Side-chain changes in a minibinder against a bacterial methyltransferase DNA binding domain protein

The target is a bacterial methylated-DNA-[protein]-cysteine S-methyltransferase DNA binding domain-containing protein.

Target sequence: MAKHSDELAQQILTVVDLIPRGQVASYGQVARLAGLPQHARLVGYVLKQLDAGADLPWHRVINSQGKIGLGKLDDDGANVQQQKLLAEGVAVIAGKIDLKKYQWKG

Starting minibinder sequence: SQEEEDRGLTVEEYRALLVELRADLPFLQAAQISIQARQRRDVPADPSERNIRKYRAAAELMKFRIRNSRERIRRVEGNLAEAEAAQ

Predicted complex (target, then binder):
């Protein structure tokens, strides 16, 4: 049970690590490429378990409507996902990203 | 299990599933090619252990995904043939 769940998590994280700097992907997009097309919720669960300082680009994953949703906060209460995206040149306006401009093709 | 989910379907359901599966395989193959091209560019530019492991993991995942996709197609084709024979 736990070993199988660890394998699925690793498959998801492998895909997340492929999202290029300055681009974003939806939970469903990550799930499909990881071989789990009906399991977008699992992608969110796996990413929510990561520490905000984790060495992979969890911040590049957003919902299908372009909204950030991972909810990790820094010590000052600021949204870490938004900060990391802005640092990469991805515009976040009211928690939303223009998918036509920033969505990873692939 | 996926094998269990792929059993007990109607002929029409099997046919619809095969259309979806057969359409998805070229997507996986294109993704593999894109990852290979990125690997050939990015690993020489940053030969860190982290970057090497990243692309090795990605390559292994794509091989696994493509193999599983082909196996699932073959299995569903067999299940469809069985269901058609039972009509």
């Amino acid at each position: 049970m736990a070993k199988h769940s660890d394998e699925l998590a690793q498959q998801i994280l492998t895909v997340v690590d492929l999202i290029p700097r300055g681009q974003v992907a939806s939970y469903g997009q990550v799930a499909r490429l990881a071989g789990l097309p009906q399991h977008a919720r699992l992608v969110g669960y796996v990413l929510k378990q990561l520490d905000a300082g984790a060495d992979l680009p969890w911040h590049r994953v957003i919902n299908s409507q372009g909204k950030i949703g991972l909810g990790k906060l820094d010590d000052d209460g600021a949204n870490v996902q938004q900060q990391k995206l802005l640092a990469e040149g991805v515009a976040v306006i009211a928690g939303k990203i223009d998918l036509k401009k920033y969505q990873w093709k692939g | 299990s996926q094998e269990e989910e792929d059993r007990g379907l109607t002929v029409e359901e099997y046919r619809a599933l095969l259309v979806e599966l057969r359409a998805d395989l070229p997507f996986l193959q294109a993704a593999q090619i894109s990852i290979q091209a990125r690997q050939r560019r990015d690993v020489p530019a940053d030969p860190s252990e982290r970057n090497i492991r990243k692309y090795r993991a990605a390559a292994e995942l794509m091989k696994f995904r493509i193999r599983n996709s082909r196996e699932r197609i073959r299995r569903v084709e067999g299940n469809l043939a069985e269901a058609e024979a039972a009509q």

All structures and effects on binding described here are predicted by computation, and none has been measured.

The first candidate carries F27K, in the binder's second helix, where Phe27 lies against target Arg32 and Leu33. The change is predicted to be severely damaging, and the starting design remains the running best. No reliable binding arrangement emerges with lysine, which probably covers these residues less well than an aromatic ring and brings a positive charge close to that of target Arg32.

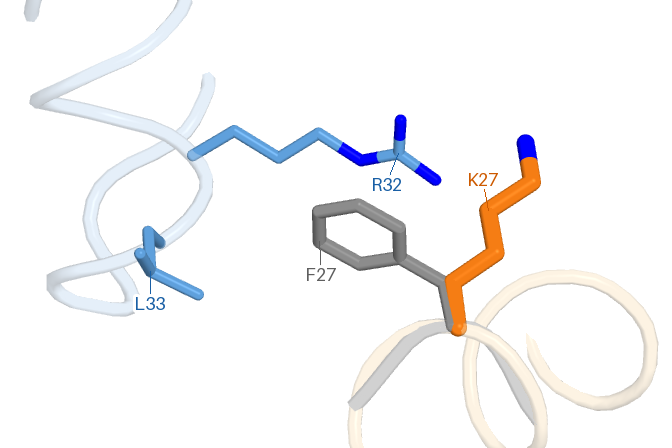
F27K superimposed on the earlier design's pose, with the old side chain in gray, the new one in orange and target Arg32 and Leu33 in blue. Throughout, dashed lines are the polar contacts of just the one model drawn; the discussion ignores those that don't recur across predictions.

R50H alters the binder's third helix, where Arg50 forms salt bridges with target Asp17 and Asp55, also resting against Asp55 and hydrogen bonding to its backbone. This candidate underperforms badly in silico and cannot be placed on the target with confidence. Histidine is shorter and mostly uncharged, so it is unlikely to engage both carboxylates.

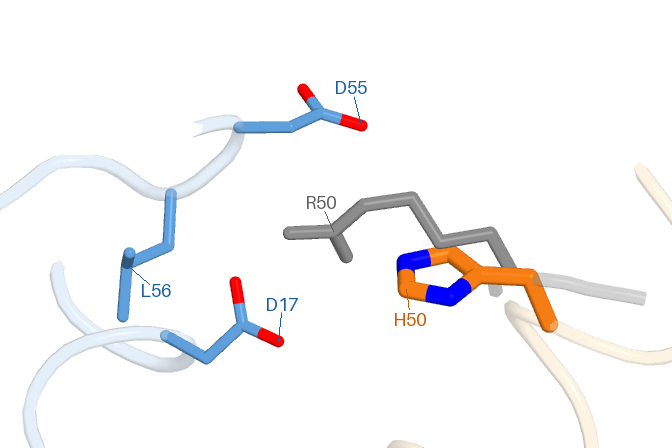
R50H beside target Asp17, Asp55 and Leu56.

R50P replaces the same aspartate-bridging arginine with proline. The prediction is of a highly damaging change, and the binder's placement is again uncertain. Proline offers no charge to the target aspartates, and its constrained backbone may also disturb the binder helix.

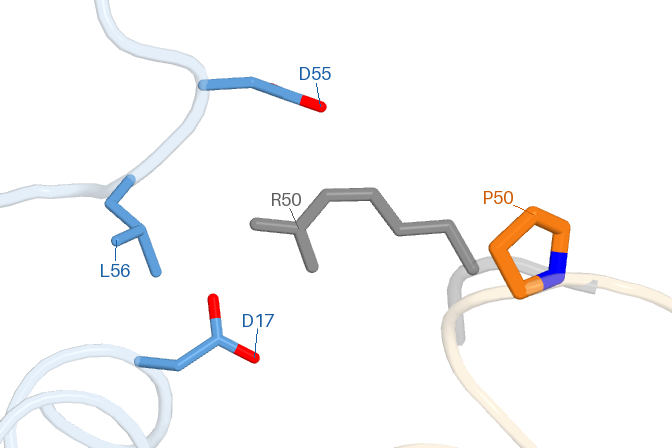
R50P with target Asp17, Asp55 and Leu56.

In the third helix, A58H changes binder Ala58, whose methyl group meets target Leu18. It is predicted to be very damaging. The model gives no dependable complex, plausibly because an imidazole ring needs more room than this close approach allows.

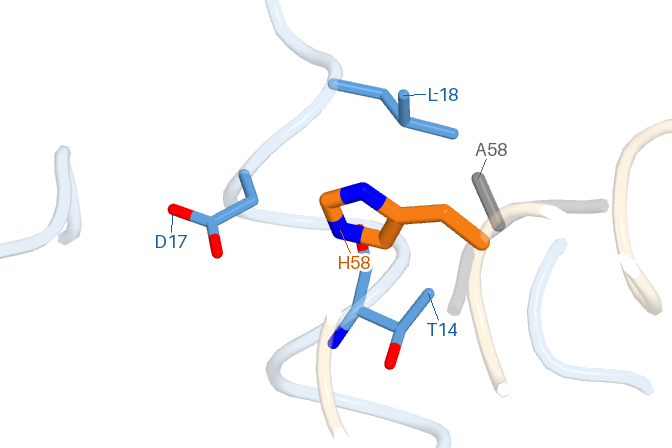
A58H near target Thr14, Asp17 and Leu18.

A58M substitutes a flexible, nonpolar side chain for the same alanine facing target Leu18. In silico, the candidate underperforms by a wide margin, without a well-defined binding mode. Methionine is chemically a good partner for leucine, which points to size as the likely difficulty.

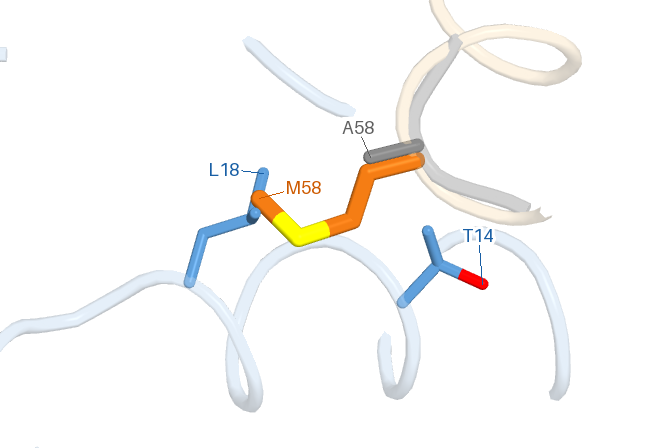
A58M overlaid on the earlier design's pose, with target Thr14 and Leu18.

D24Y acts on the second helix, where binder Asp24 makes a salt bridge with target Arg32. This change is predicted to be strongly advantageous, and the candidate becomes the running best. Binder Tyr24 hydrogen bonds to the backbone of target Arg32 and Gly35 while lying against Arg32 and Pro37. Elsewhere, binder Arg65 gains hydrogen bonds to target Gln11 and the backbone of Ala34. Tyrosine seems suited to this junction of helix and loop because it offers both a broad ring for packing and a hydroxyl that reaches exposed backbone.

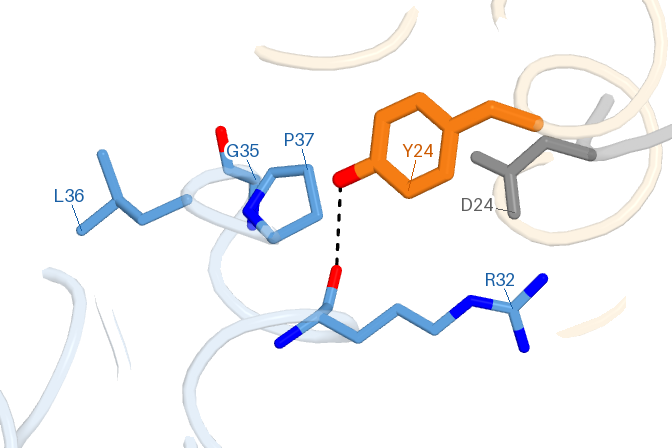
D24Y among target Arg32, Gly35, Leu36 and Pro37.

With Tyr24 in place, R38Q changes another second-helix residue, binder Arg38, which hydrogen bonds to the backbone of target Leu18. The candidate outperforms the running best in silico, so D24Y and R38Q are both carried forward. Binder Gln38 keeps the backbone bond and adds a hydrogen bond to target Trp104. An amide can both donate and accept hydrogen bonds, whereas the arginine side chain only donates, which may explain the better fit.

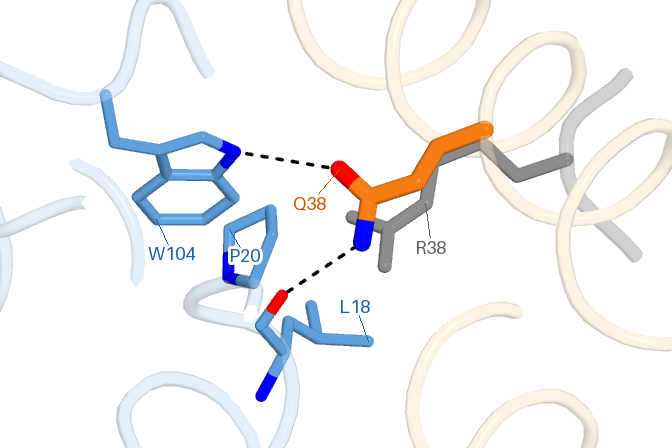
R38Q with target Leu18, Pro20 and Trp104.

Y24L puts leucine in place of the binder tyrosine that bonds to the target backbone and contacts Arg32 and Pro37. The result underperforms greatly in silico. Binder Leu24 retains only the contact with target Pro37, suggesting that nonpolar bulk alone cannot stand in for the ring and its hydroxyl.

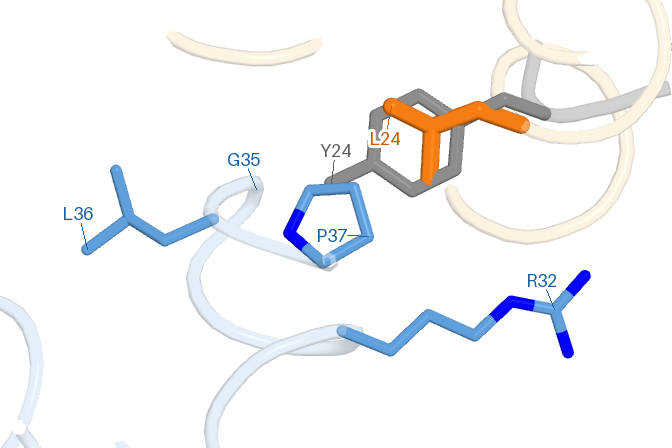
Y24L beside target Arg32, Gly35, Leu36 and Pro37.

Y24Q exchanges that tyrosine, with its contacts to target Arg32, Gly35 and Pro37, for a polar amide. It too is predicted to be severely damaging. Binder Gln24 makes no lasting contact with the target. Although it can form hydrogen bonds, its flexible chain probably lacks the packing surface needed to hold it in position.

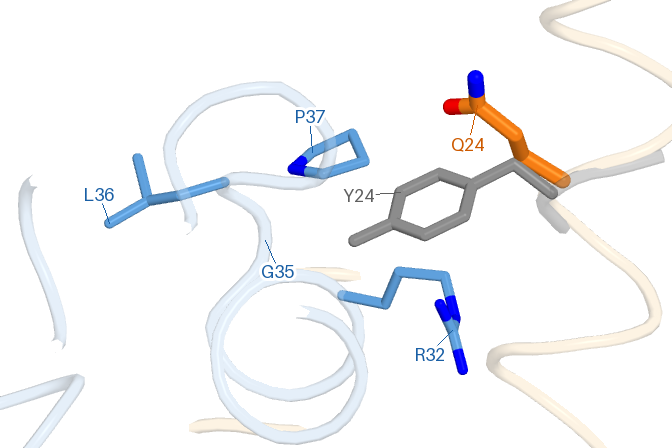
Y24Q with target Arg32, Gly35, Leu36 and Pro37.

K54E reverses the charge of binder Lys54, a third-helix residue that rests against target Asp17 in the running best. The reversal is predicted to be highly damaging and leaves no trustworthy model of the complex. Repulsion is a likely cause, since the new carboxylate would sit beside that of target Asp17.

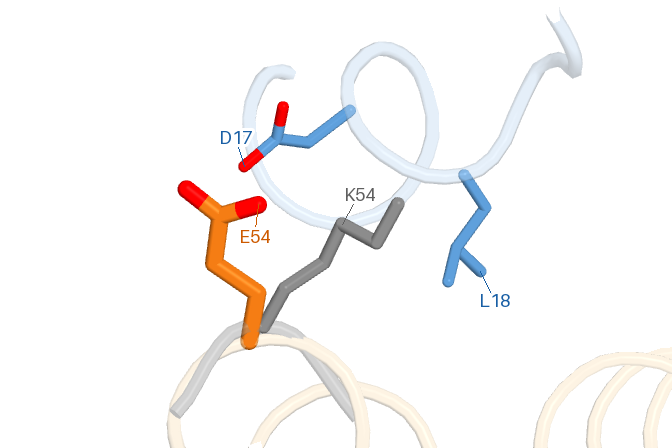
K54E superimposed on the earlier design's pose, with target Asp17 and Leu18.

Further along the third helix, L61Q changes binder Leu61, which contacts target Gln11 and Thr14. Glutamine is predicted to be tolerated, with no clear gain, and the running best keeps leucine. Binder Gln61 touches only target Thr14. Meanwhile, binder Arg65 trades its hydrogen bond to the side chain of target Gln11 for bonds to the backbone of Gln11 and Leu33. These gains and losses may roughly cancel, and the polar target neighbours may accept either side chain.

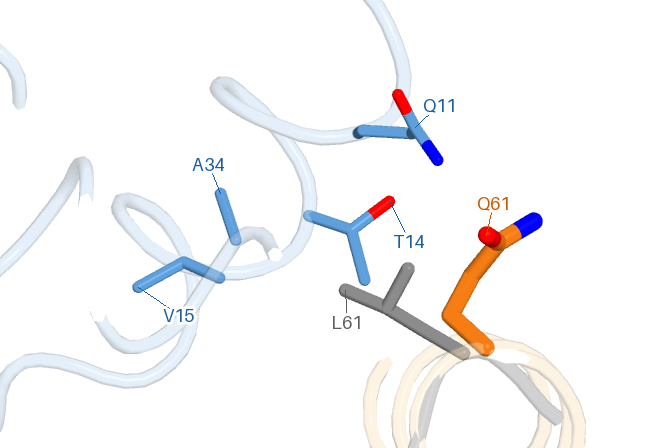
L61Q near target Gln11, Thr14, Val15 and Ala34.

A58R introduces a long, charged side chain where binder Ala58 meets target Leu18. This candidate underperforms heavily in silico, and its position on the target is unresolved. Crowding is again the probable cause, perhaps compounded by placing a charge against a nonpolar residue.

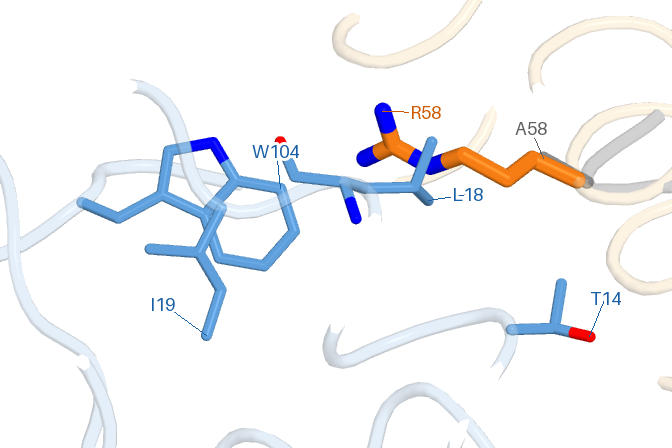
A58R overlaid on the earlier design's pose, with target Thr14, Leu18, Ile19 and Trp104.

R50Y replaces binder Arg50, which still pairs with target Asp17 and Asp55 and bonds to the Asp55 backbone. The change is predicted to be damaging. Binder Tyr50 hydrogen bonds to target Asp17, but the salt bridges and the link to Asp55 disappear. Tyrosine apparently has the reach to preserve part of arginine's role, while lacking the charge that suits this acidic patch.

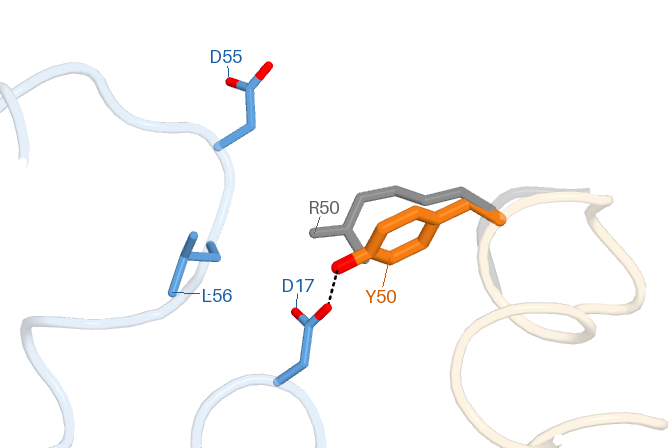
R50Y beside target Asp17, Asp55 and Leu56.

Y24D restores the starting aspartate where binder Tyr24 engages target Arg32, Gly35 and Pro37. With Gln38 still present in the binder, the candidate underperforms sharply in silico. The salt bridge to target Arg32 returns, but it seems a poor substitute for ring packing and backbone hydrogen bonds, perhaps because water competes for such a charge pair.

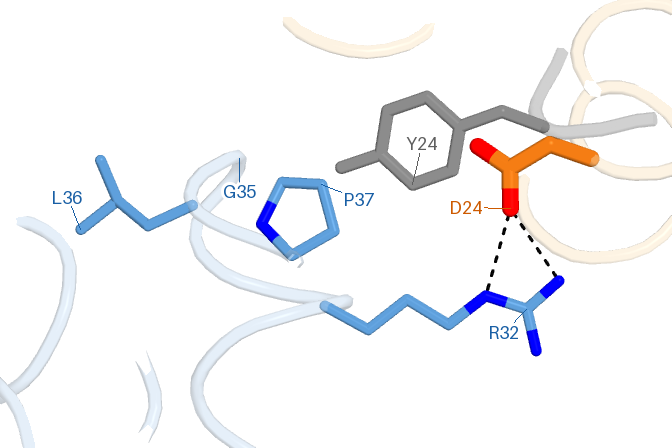
Y24D among target Arg32, Gly35, Leu36 and Pro37.

In the third helix, Y55L changes binder Tyr55, which leans on target Leu18. Leucine here is predicted to be very damaging, and no convincing bound arrangement is found. The larger ring may be needed to cover target Leu18 or to support the binder's own helices, and this one variant cannot distinguish the two.

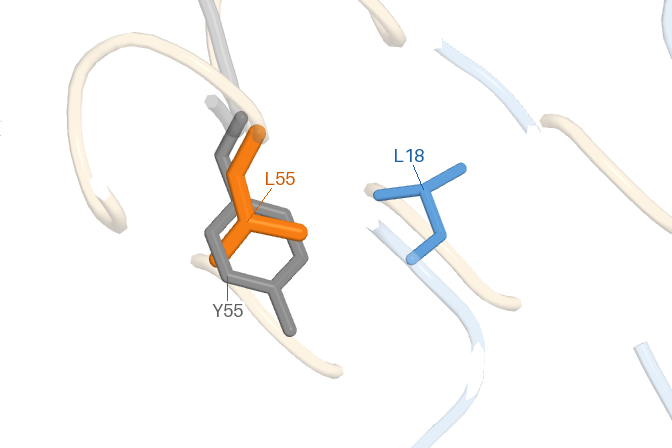
Y55L superimposed on the earlier design's pose, with target Leu18.

A58N makes a modest, polar enlargement of the binder alanine next to target Leu18. The candidate underperforms by a large margin in silico. Binder Asn58 still touches Leu18, but the surrounding contacts shift. Binder Ile35 now meets target Trp104, binder Gln38 meets target Pro20, and binder Lys54 exchanges its packing against target Asp17 for a hydrogen bond to that residue's backbone. Target Gln11 loses its packing with binder Leu61 and its hydrogen bond with binder Arg65. This mixed pattern does not by itself explain the size of the loss, though it suggests that even a little extra bulk displaces the binder.

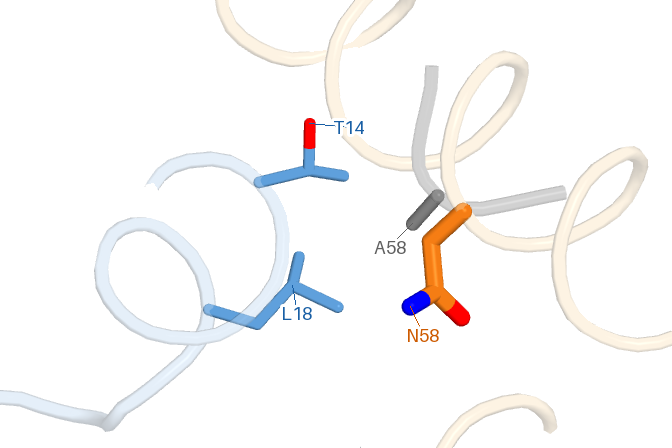
A58N with target Thr14 and Leu18.

Y24H offers a smaller aromatic ring in place of the binder tyrosine spanning target Arg32, Gly35 and Pro37. It is predicted to be damaging, though less so than leucine, glutamine or aspartate. Binder His24 stays against target Arg32 but loses Pro37 and the backbone hydrogen bonds. A flat ring thus appears to supply part of the benefit, with tyrosine's length and hydroxyl likely supplying the rest.

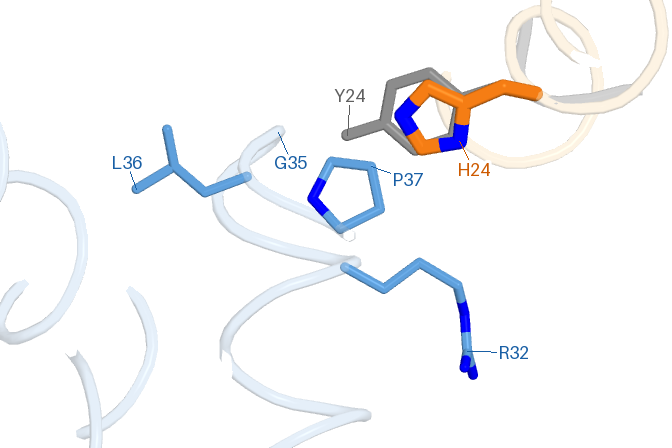
Y24H near target Arg32, Gly35, Leu36 and Pro37.

S34N alters binder Ser34, in the second helix, which only grazes target Lys105 and Gly106. The change is predicted to be tolerated, performing about level with the running best, and is not carried forward. Binder Asn34 has just a glancing contact with target Lys105, consistent with a peripheral position where neither side chain contributes much.

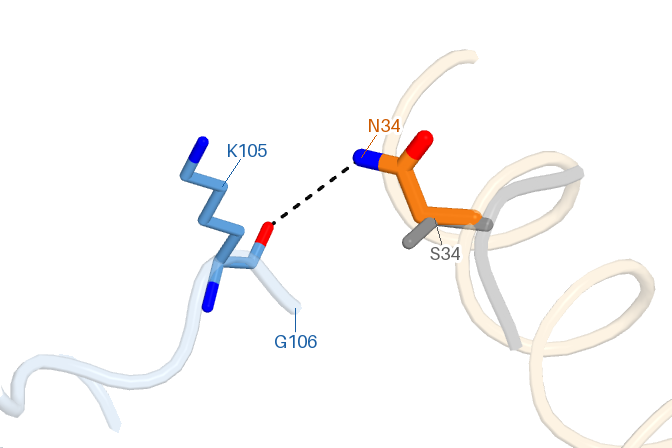
S34N beside target Lys105 and Gly106.

R65L changes binder Arg65, in the third helix, which hydrogen bonds to target Gln11 and the backbone of Ala34 and lies against Gly35. This candidate outperforms the running best in silico and takes its place. Binder Leu65 gives up the hydrogen bonds and settles against target Ala34 and Gly35. These small residues may be better matched by a compact nonpolar group than by a flexible, charged one that must shed water to bind.

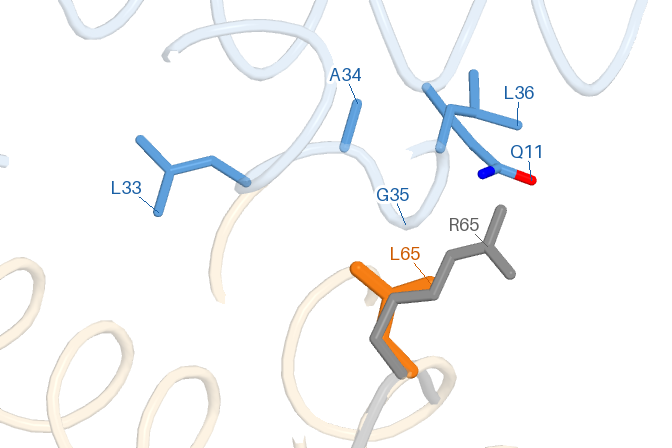
R65L with target Gln11, Leu33, Ala34, Gly35 and Leu36.

The best design overall combines D24Y, R38Q and R65L. It far outperforms the starting design in silico, and its interface is predicted with confidence.

Final minibinder sequence: SQEEEDRGLTVEEYRALLVELRAYLPFLQAAQISIQAQQRRDVPADPSERNIRKYRAAAELMKFLIRNSRERIRRVEGNLAEAEAAQ

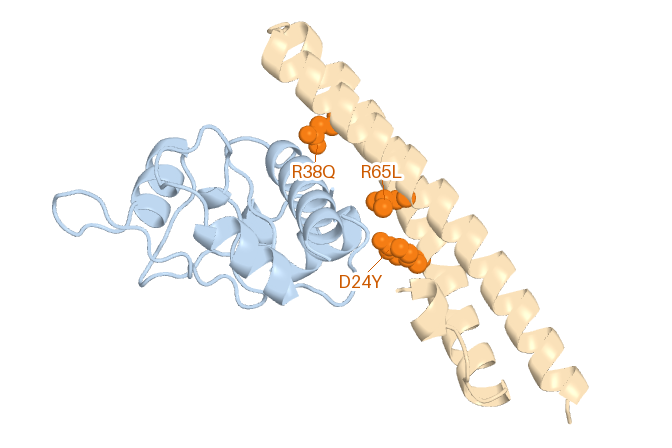
The whole final complex, with the target in pale blue, the binder in pale orange and the side chains changed by D24Y, R38Q and R65L as orange spheres.

Taken together, the predictions favor a binder whose second and third helices fit closely around target Leu18. Binder Ile35, Tyr55 and Ala58 provide this cover, with the aromatic ring preferred to leucine at position 55 and alanine preferred to every larger residue tried at position 58. Nearby, a neutral amide at binder position 38 links the backbone of target Leu18 to Trp104. The acidic pair of target Asp17 and Asp55 is best served by a long, positive arginine at binder position 50, with binder Lys54 alongside Asp17.

Along the target stretch from Arg32 to Pro37, the predictions favor aromatic and nonpolar binder side chains: tyrosine at position 24 for packing and backbone hydrogen bonds, phenylalanine at 27 against target Arg32 and Leu33, and leucine at 65 against target Ala34 and Gly35. Binder position 61 accepts leucine or glutamine, and position 34 serine or asparagine. The changes to avoid in the binder, on these predictions, are added bulk at position 58, a positive charge at 27, a negative charge at 54, loss of the arginine at 50, and removal of the tyrosine ring at 24 or 55.